Designing a minibinder against a bacterial DUF402 protein

The surface that the binder covered on this bacterial DUF402 domain-containing protein ran from a tyrosine-rich stretch of strands, across an acidic strand and loop and a histidine-bearing helix, to an aromatic patch bordered by loops. The binder had 68 residues, arranged as an N-terminal loop and two helices. All structures and outcomes here were predictions, and none was checked by experiment.

Target sequence: MKGGVTVSAHEKIKLRFTFDETIDGLVKGQIYDAVKCDEKVGRLPAVRIIYDDGFMQLCPVFWFDLVENYTYFIDGDCAFDSFILHSTMFKEIKMVDVNYNEIIAEADLYESKWDSGYDMACIGLTNGYYYKQDEIRSIEIL

Starting binder sequence: PLERKEADNPEGKRLRKQIFALQLRRDVVEYKIASYPDSEEYEQNKAILAGIKAELKEAFAQLRALNQ

Backbone model:
Amino acid sequence: MKGGVTVSAHEKIKLRFTFDETIDGLVKGQIYDAVKCDEKVGRLPAVRIIYDDGFMQLCPVFWFDLVENYTYFIDGDCAFDSFILHSTMFKEIKMVDVNYNEIIAEADLYESKWDSGYDMACIGLTNGYYYKQDEIRSIEIL
Amino acid sequence: PLERKEADNPEGKRLRKQIFALQLRRDVVEYKIASYPDSEEYEQNKAILAGIKAELKEAFAQLRALNQ
């Protein structure tokens, strides 16, 4: 039935539905609980949205945005990590790097792994530096 | 991390906004292709996607030139 996977509190994240088209069951601007998954919609990274009744729906990640004042971990899931990084654009963030330094800056450049010379996603910050996905531990939208 | 020379360049700022808009369009068109493979618009959407990818390649090339 549900694929034999039990969702734990440690696997749930929060995402805001922001897509401009009407999608049955989803309310624009509403925050949903979600669970990361390996499934895709075509070639697009996807996530499972959890409704109040526990029903889960596979949705492309680009339908969503990050929630402010909520920490997202860059944990090596290339597709979802890329979505997190892309979703920081033109927002003030707190980034924790792999050495546990806290960096507060606006993000203003995103390169997918296809756009970058490093075979992974990258972001540029207004602090004058450019970070590869594997240099980042976590991101919070401020 | 690597140093960015283009960060304060006005043309760099314009290019980065252009890149962001193209990346968003790319996501939408890829979604349409994946979701509607039998659509009469399928081949048109694939052509649109190829155009977006070419524009992104050019925009990134221009941005990288500002870093030199």

At the start, the binder's loop lay along target residues Gly128 to Tyr131. Its first helix ran past the target's Asp108, Phe90, His86 and Phe62, and its second met Leu109, Glu111 and Asp115. Each variant was made from the working design, the best one up to that point, and compared with it. All changes were in the binder.

With D27N, in the first helix, computed binding went up. Both Asp27 and the new Asn27 packed against the target's Phe62, and binder Ala34 picked up a contact with target Val41. A neutral amide is easier to shield from water than a carboxylate, which may have made it the better neighbour for an aromatic ring. This variant became the working design.

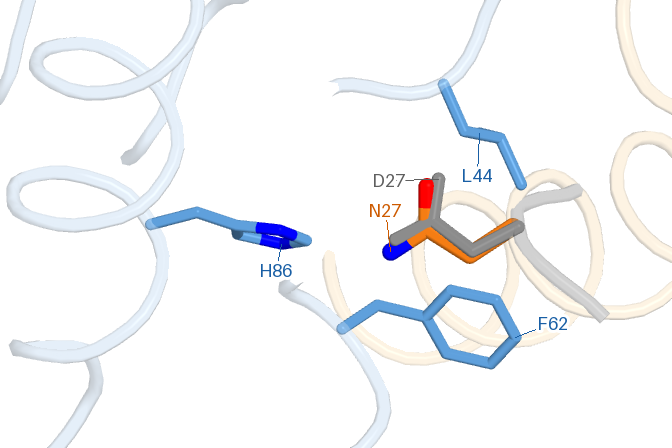
D27N beside target Leu44, Phe62 and His86, with the old side chain in gray, the new one in orange and target residues in blue. Each close-up shows one of several predicted models, with close polar atoms joined by dashes; the text counts only contacts that most of the models share.

Y31W, one helical turn further on, was level with the working design by the score. Tyr31 had rested on the target's Pro60, Phe62 and Trp63. Tryptophan gave up Pro60 but reached Phe19, Glu21 and Ile23, while binder Val28 came against Phe62. The patch apparently accepted either ring, and tyrosine stayed.

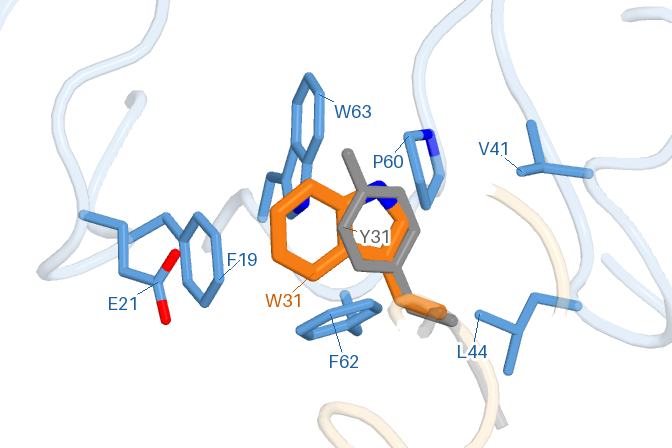
Y31W among target Phe19, Glu21, Pro60, Phe62 and Trp63.

N27F made no real difference in silico and was not kept. Phenylalanine held the contact with target Phe62 and extended to Phe83 and His86. Meanwhile, binder Gln23 and Arg26 lost their hydrogen bond and salt bridge to target Asp115, so the added packing may have been offset by weaker polar pairing.

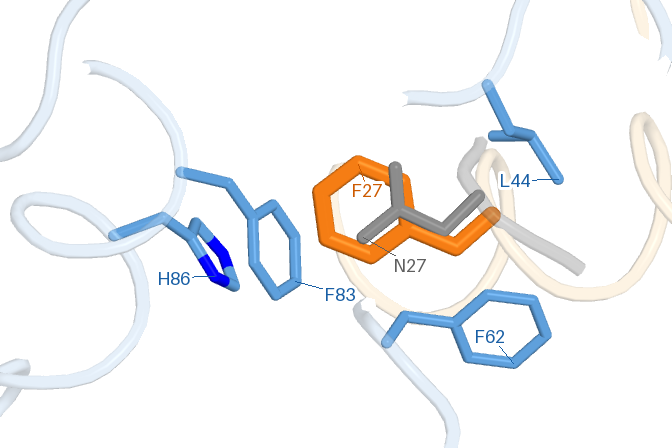
N27F with target Phe62, Phe83 and His86.

R4Q, in the N-terminal loop, left computed binding about where it was. Arg4 had formed a salt bridge with the target's Asp108 and a hydrogen bond to the backbone of Leu125. Glutamine lost both, but bonded to the Tyr129 backbone, still packed on Tyr129 and Tyr130, and preserved the main-chain hydrogen bond with Gly128. The charge seemed dispensable, though arginine remained.

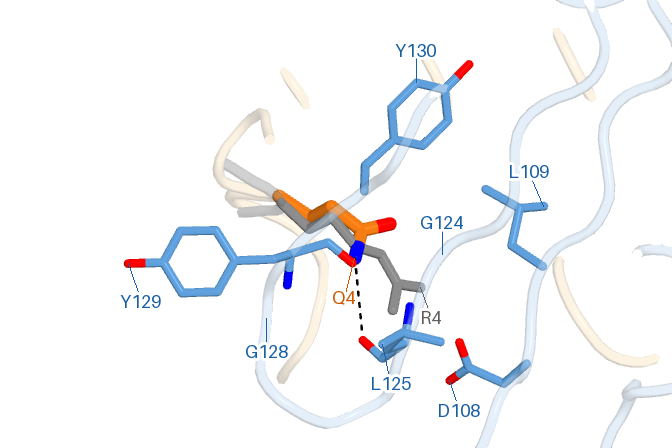
R4Q near target Asp108, Leu125, Gly128, Tyr129 and Tyr130.

The L24G variant neither outperformed nor underperformed in silico. Leu24, in the first helix, had only grazed the target's His86, and glycine made no lasting contact, so there was probably little packing to lose. Glycine also tends to loosen helices, but no net cost showed. Leucine was retained.

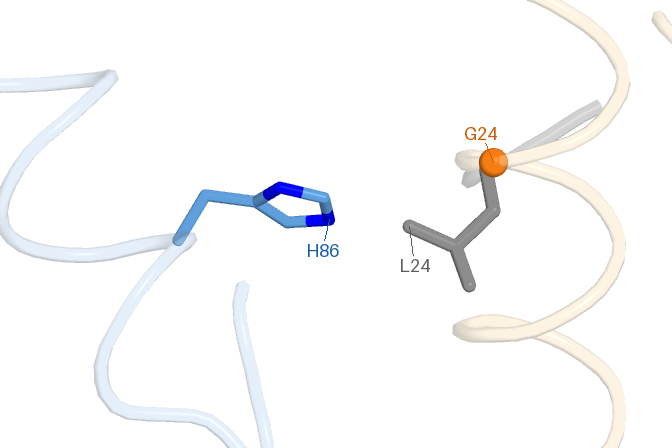
L24G opposite target His86.

Q23F, at the neighbouring position, was inferior by the score and was dropped. Gln23 had hydrogen-bonded to the target's His86, Asp115 and the backbone of Tyr110. Phenylalanine lay against His86 and Tyr110 but could make none of those bonds, and the binder also lost its Arg26 salt bridge to Asp115, along with packing by Ala34 and Leu63. A bulky nonpolar ring probably left this polar spot without a suitable partner.

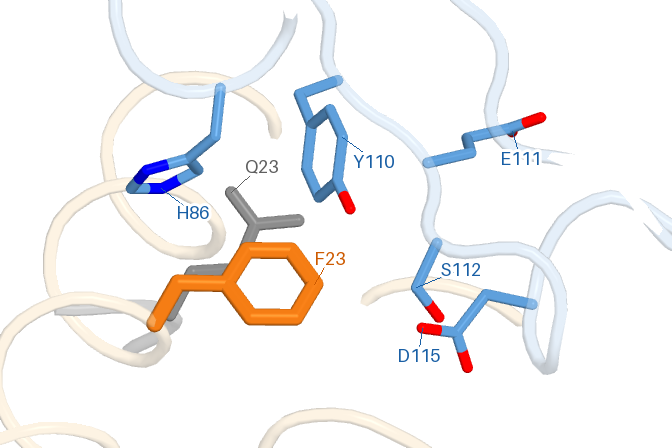
Q23F amid target His86, Tyr110 and Asp115.

When L2R and S35T were made together, computed binding held steady. In the loop, Arg2 kept leucine's packing on target Tyr118 and Tyr130 and its main-chain bond with Tyr130, adding a hydrogen bond to Tyr118. In the first helix, Ser35 had brushed target Val41, whereas Thr35 had no persistent partner. Their separate effects were unknown, and neither change was adopted.

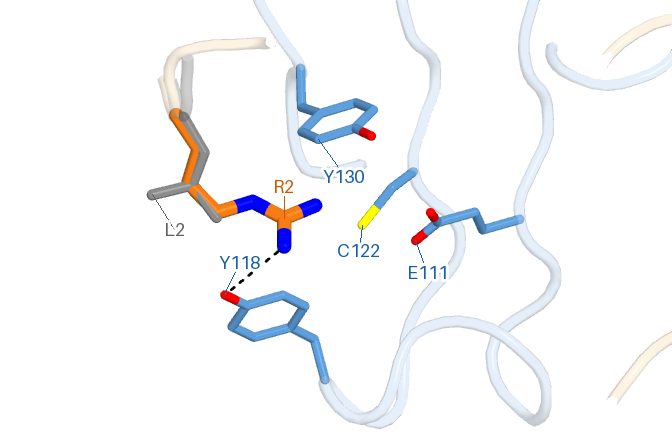
L2R, from the L2R and S35T pair, against target Tyr118 and Tyr130.

E3Y came out about even by the score. Glu3 had only skimmed the target's Gly128 and Tyr129, while the new tyrosine packed on Tyr129. A ring contact at this edge of the interface seemed to add little, and the working design stood.

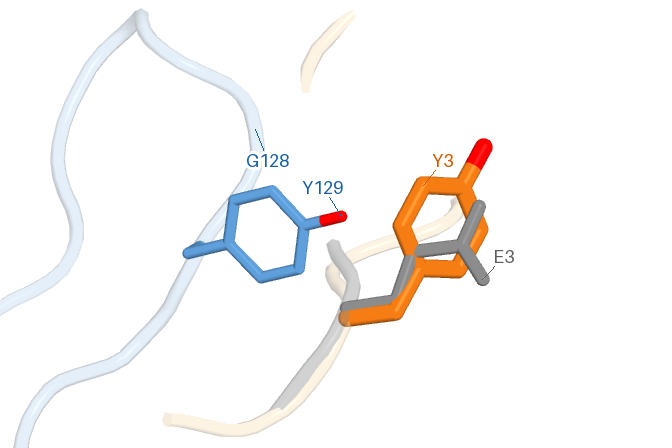
E3Y next to target Gly128 and Tyr129.

For A34E, late in the first helix, computed binding was essentially unchanged. Alanine had touched the target's Val41, and glutamate lay on Gly42 instead, without forming a salt bridge to nearby Arg43. Binder Glu30 also slipped off target Leu44. The change was left out.

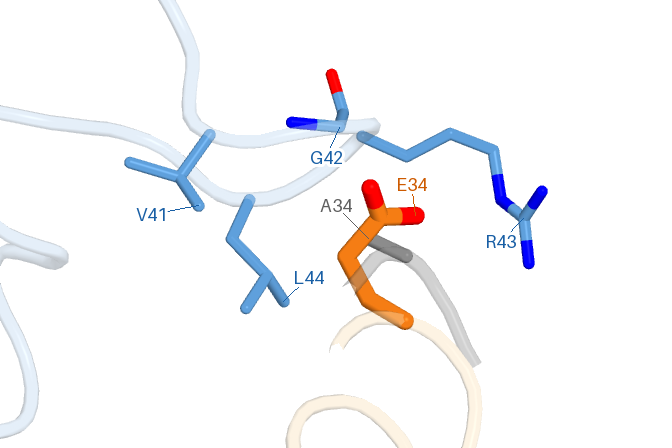
A34E along the target loop from Val41 to Leu44.

E3D combined with K57A outperformed the working design in silico. Asp3, like Glu3, made only glancing contact with target Gly128 and Tyr129, and neither lysine nor alanine at position 57, in the second helix, held any steady contact with the target. Binder Gln23 even lost its hydrogen bond to His86 and its packing on Tyr110. The contacts did not explain the gain, and neither change could be credited alone. Both joined Asn27 in the working design.

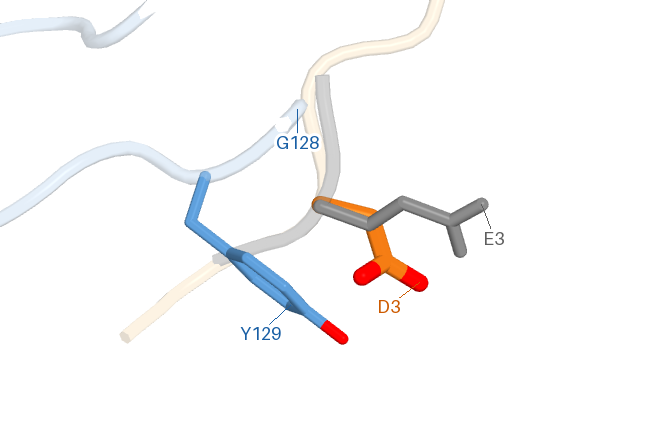
E3D, from the E3D and K57A pair, beside target Gly128 and Tyr129.

Computed binding went down with F60W, in the second helix. Phe60 had packed on the target's Glu111 and Asp115. Tryptophan did so too and also reached Leu109, but the salt bridge from binder Arg26 to Asp115 disappeared. That bridge had also gone in N27F without a net penalty, so the cause may instead have been a poor fit of the larger ring. Phenylalanine stayed.

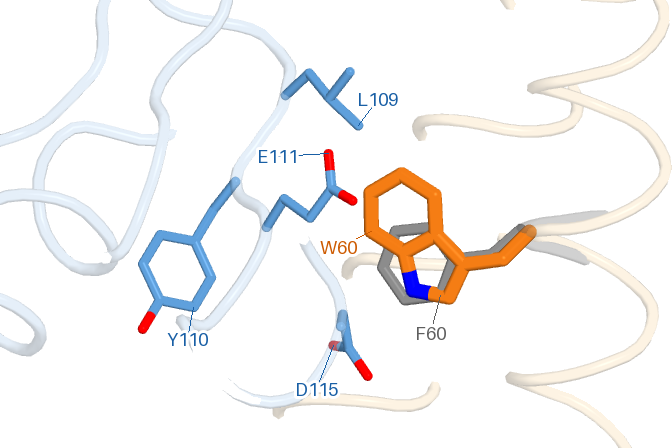
F60W against target Leu109, Glu111 and Asp115.

L24Q underperformed in silico and was discarded. In this working design, Leu24 packed properly on the target's His86. Glutamine made no stable contact, although binder Gln23 regained its hydrogen bond to that histidine. Leucine may have mattered more now that it sat closer, which would fit the earlier tolerance of glycine, but the two changes were tested in different backgrounds.

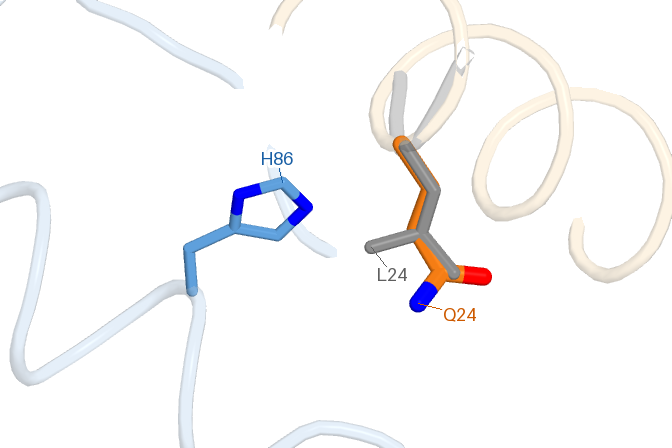
L24Q facing target His86.

A7V, in the loop, was neither superior nor inferior by the score. Alanine had no regular contact with the target, and valine reached Thr126. This small patch of extra packing apparently counted for little, and the change was not carried forward.

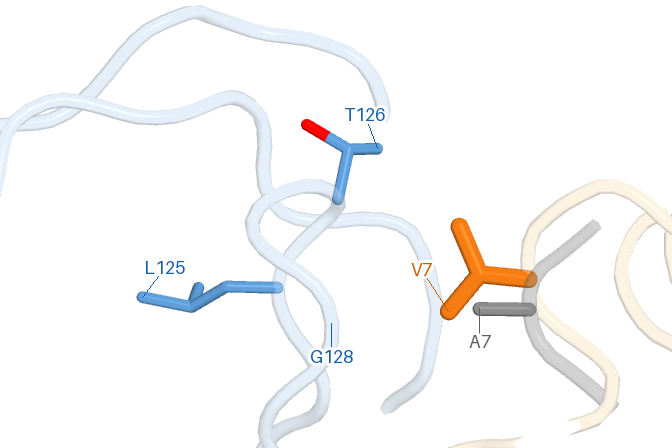
A7V near target Leu125, Thr126 and Gly128.

With F20V and N27M together, both in the first helix, computed binding went down sharply. Phe20 had spanned the target's His86, Met89 and Phe90, and the shorter valine no longer reached His86. Met27 packed on Phe62 as asparagine had, while the binder's Arg26 lost its bridge to Asp115. Since position 27 had already tolerated a hydrophobic residue, removing the Phe20 ring was the likelier cause, though no variant separated the two. Both were rejected.

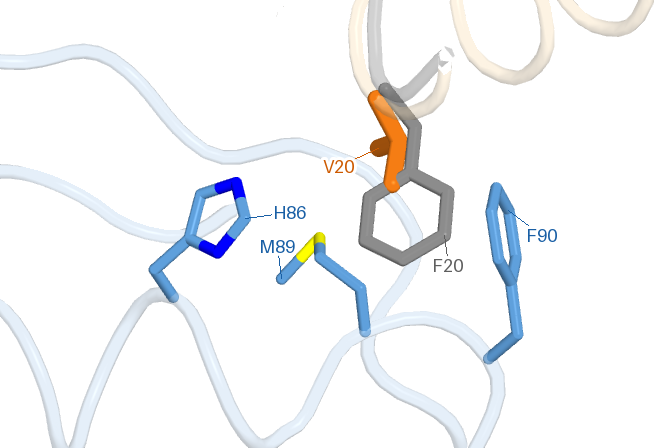
F20V, from the F20V and N27M pair, over target His86, Met89 and Phe90.

P1G had no appreciable effect on computed binding. Proline had packed on the target's Tyr129 and Tyr131, whereas glycine only brushed these, Tyr130 and Glu135. Far away, binder Glu30 gained a salt bridge with target Arg43. Either the terminal packing mattered little or the new bridge made up for it. Proline remained.

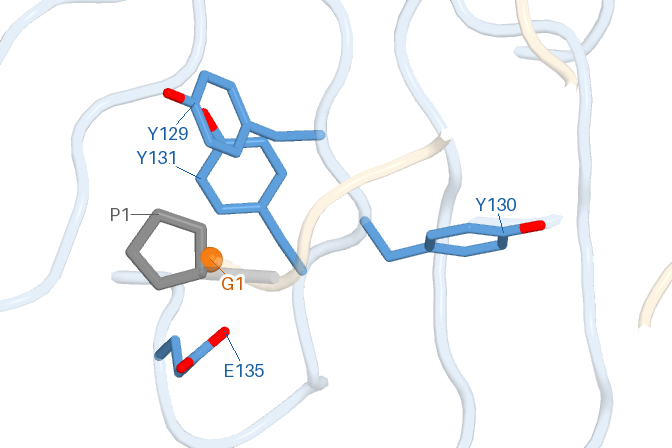
P1G by target Tyr129, Tyr130, Tyr131 and Glu135.

E30M, in the first helix, proved inferior by the score. Methionine packed on the target's Leu44 just as glutamate had, and binder Gln23 recovered its bond to His86, so direct contacts offered no explanation. One possibility was the loss of a negative charge near target Arg43, which also lay close to the binder's positive Lys53. Glutamate was kept.

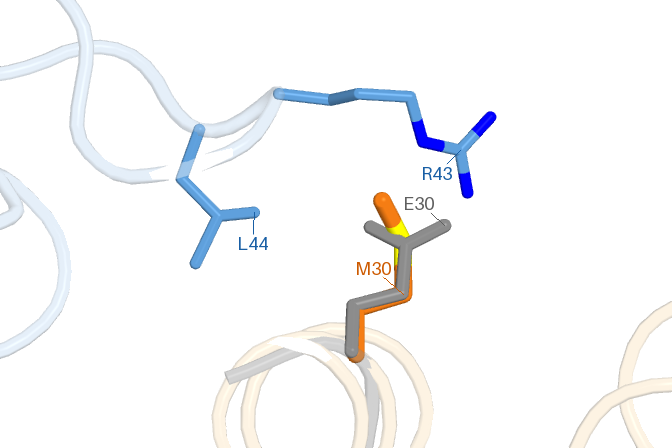
E30M alongside target Arg43 and Leu44.

Q18L paired with Y31W performed much like the working design in silico. Neither glutamine nor leucine at position 18, in the first helix, engaged the target. Tyr31 by now touched target Phe19 as well as Pro60, Phe62 and Trp63, and tryptophan traded Pro60 for Ile23. As before, the larger ring brought no evident advantage, and neither change was taken up.

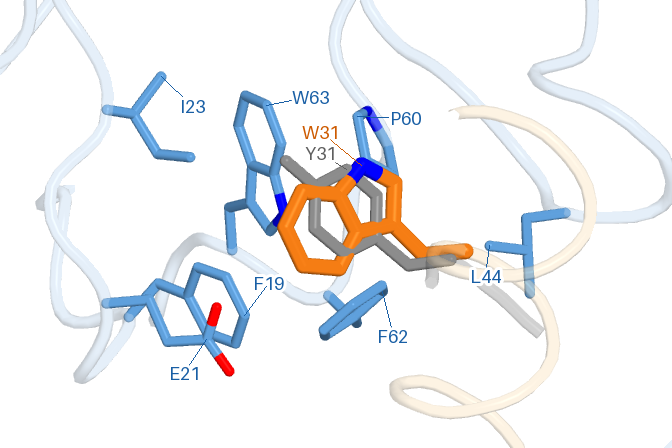
Y31W, from the Q18L and Y31W pair, with target Phe19, Ile23, Pro60, Phe62 and Trp63.

The best design overall carried E3D, D27N and K57A. It was superior to the starting binder by the score, and its interface was predicted with confidence.

Final binder sequence: PLDRKEADNPEGKRLRKQIFALQLRRNVVEYKIASYPDSEEYEQNKAILAGIKAELAEAFAQLRALNQ

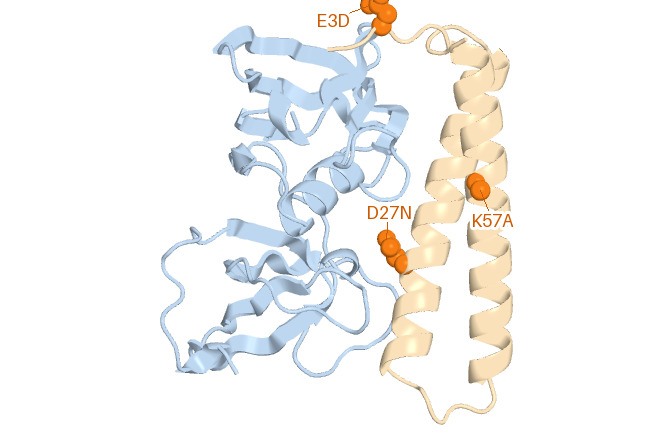
The whole final complex, with the target in pale blue, the binder in pale orange and the side chains that differ from the start as orange spheres.

Taken together, the predictions favored a first helix that alternated nonpolar and polar side chains to match the target. At binder position 20 they pointed to an aromatic ring over target His86, Met89 and Phe90, although the evidence came from a paired change. They preferred a hydrogen-bonding glutamine at 23 by the Tyr110 backbone, leucine over glutamine at 24, and neutral asparagine or phenylalanine over aspartate at 27 against Phe62. Glutamate suited position 30 near Arg43, and either tyrosine or tryptophan suited 31 on the Phe62 and Trp63 patch. In the second helix, phenylalanine was the preferred ring at 60, over Glu111 and Asp115.

The binder's loop was held by main-chain bonds from positions 2 and 4 to target Tyr130 and Gly128, and it tolerated varied side chains. Asp3 and Ala57 were favored only as a pair. Binder Arg16, Arg26, Lys32 and Arg64 formed salt bridges with target Asp108, Asp115, Glu21 and Glu111, respectively, but were never varied. The predictions argued against a nonpolar ring at 23, glutamine at 24, methionine at 30, tryptophan at 60, and valine at 20 combined with methionine at 27. They also gave no reason to enlarge a side chain merely to touch more of the target.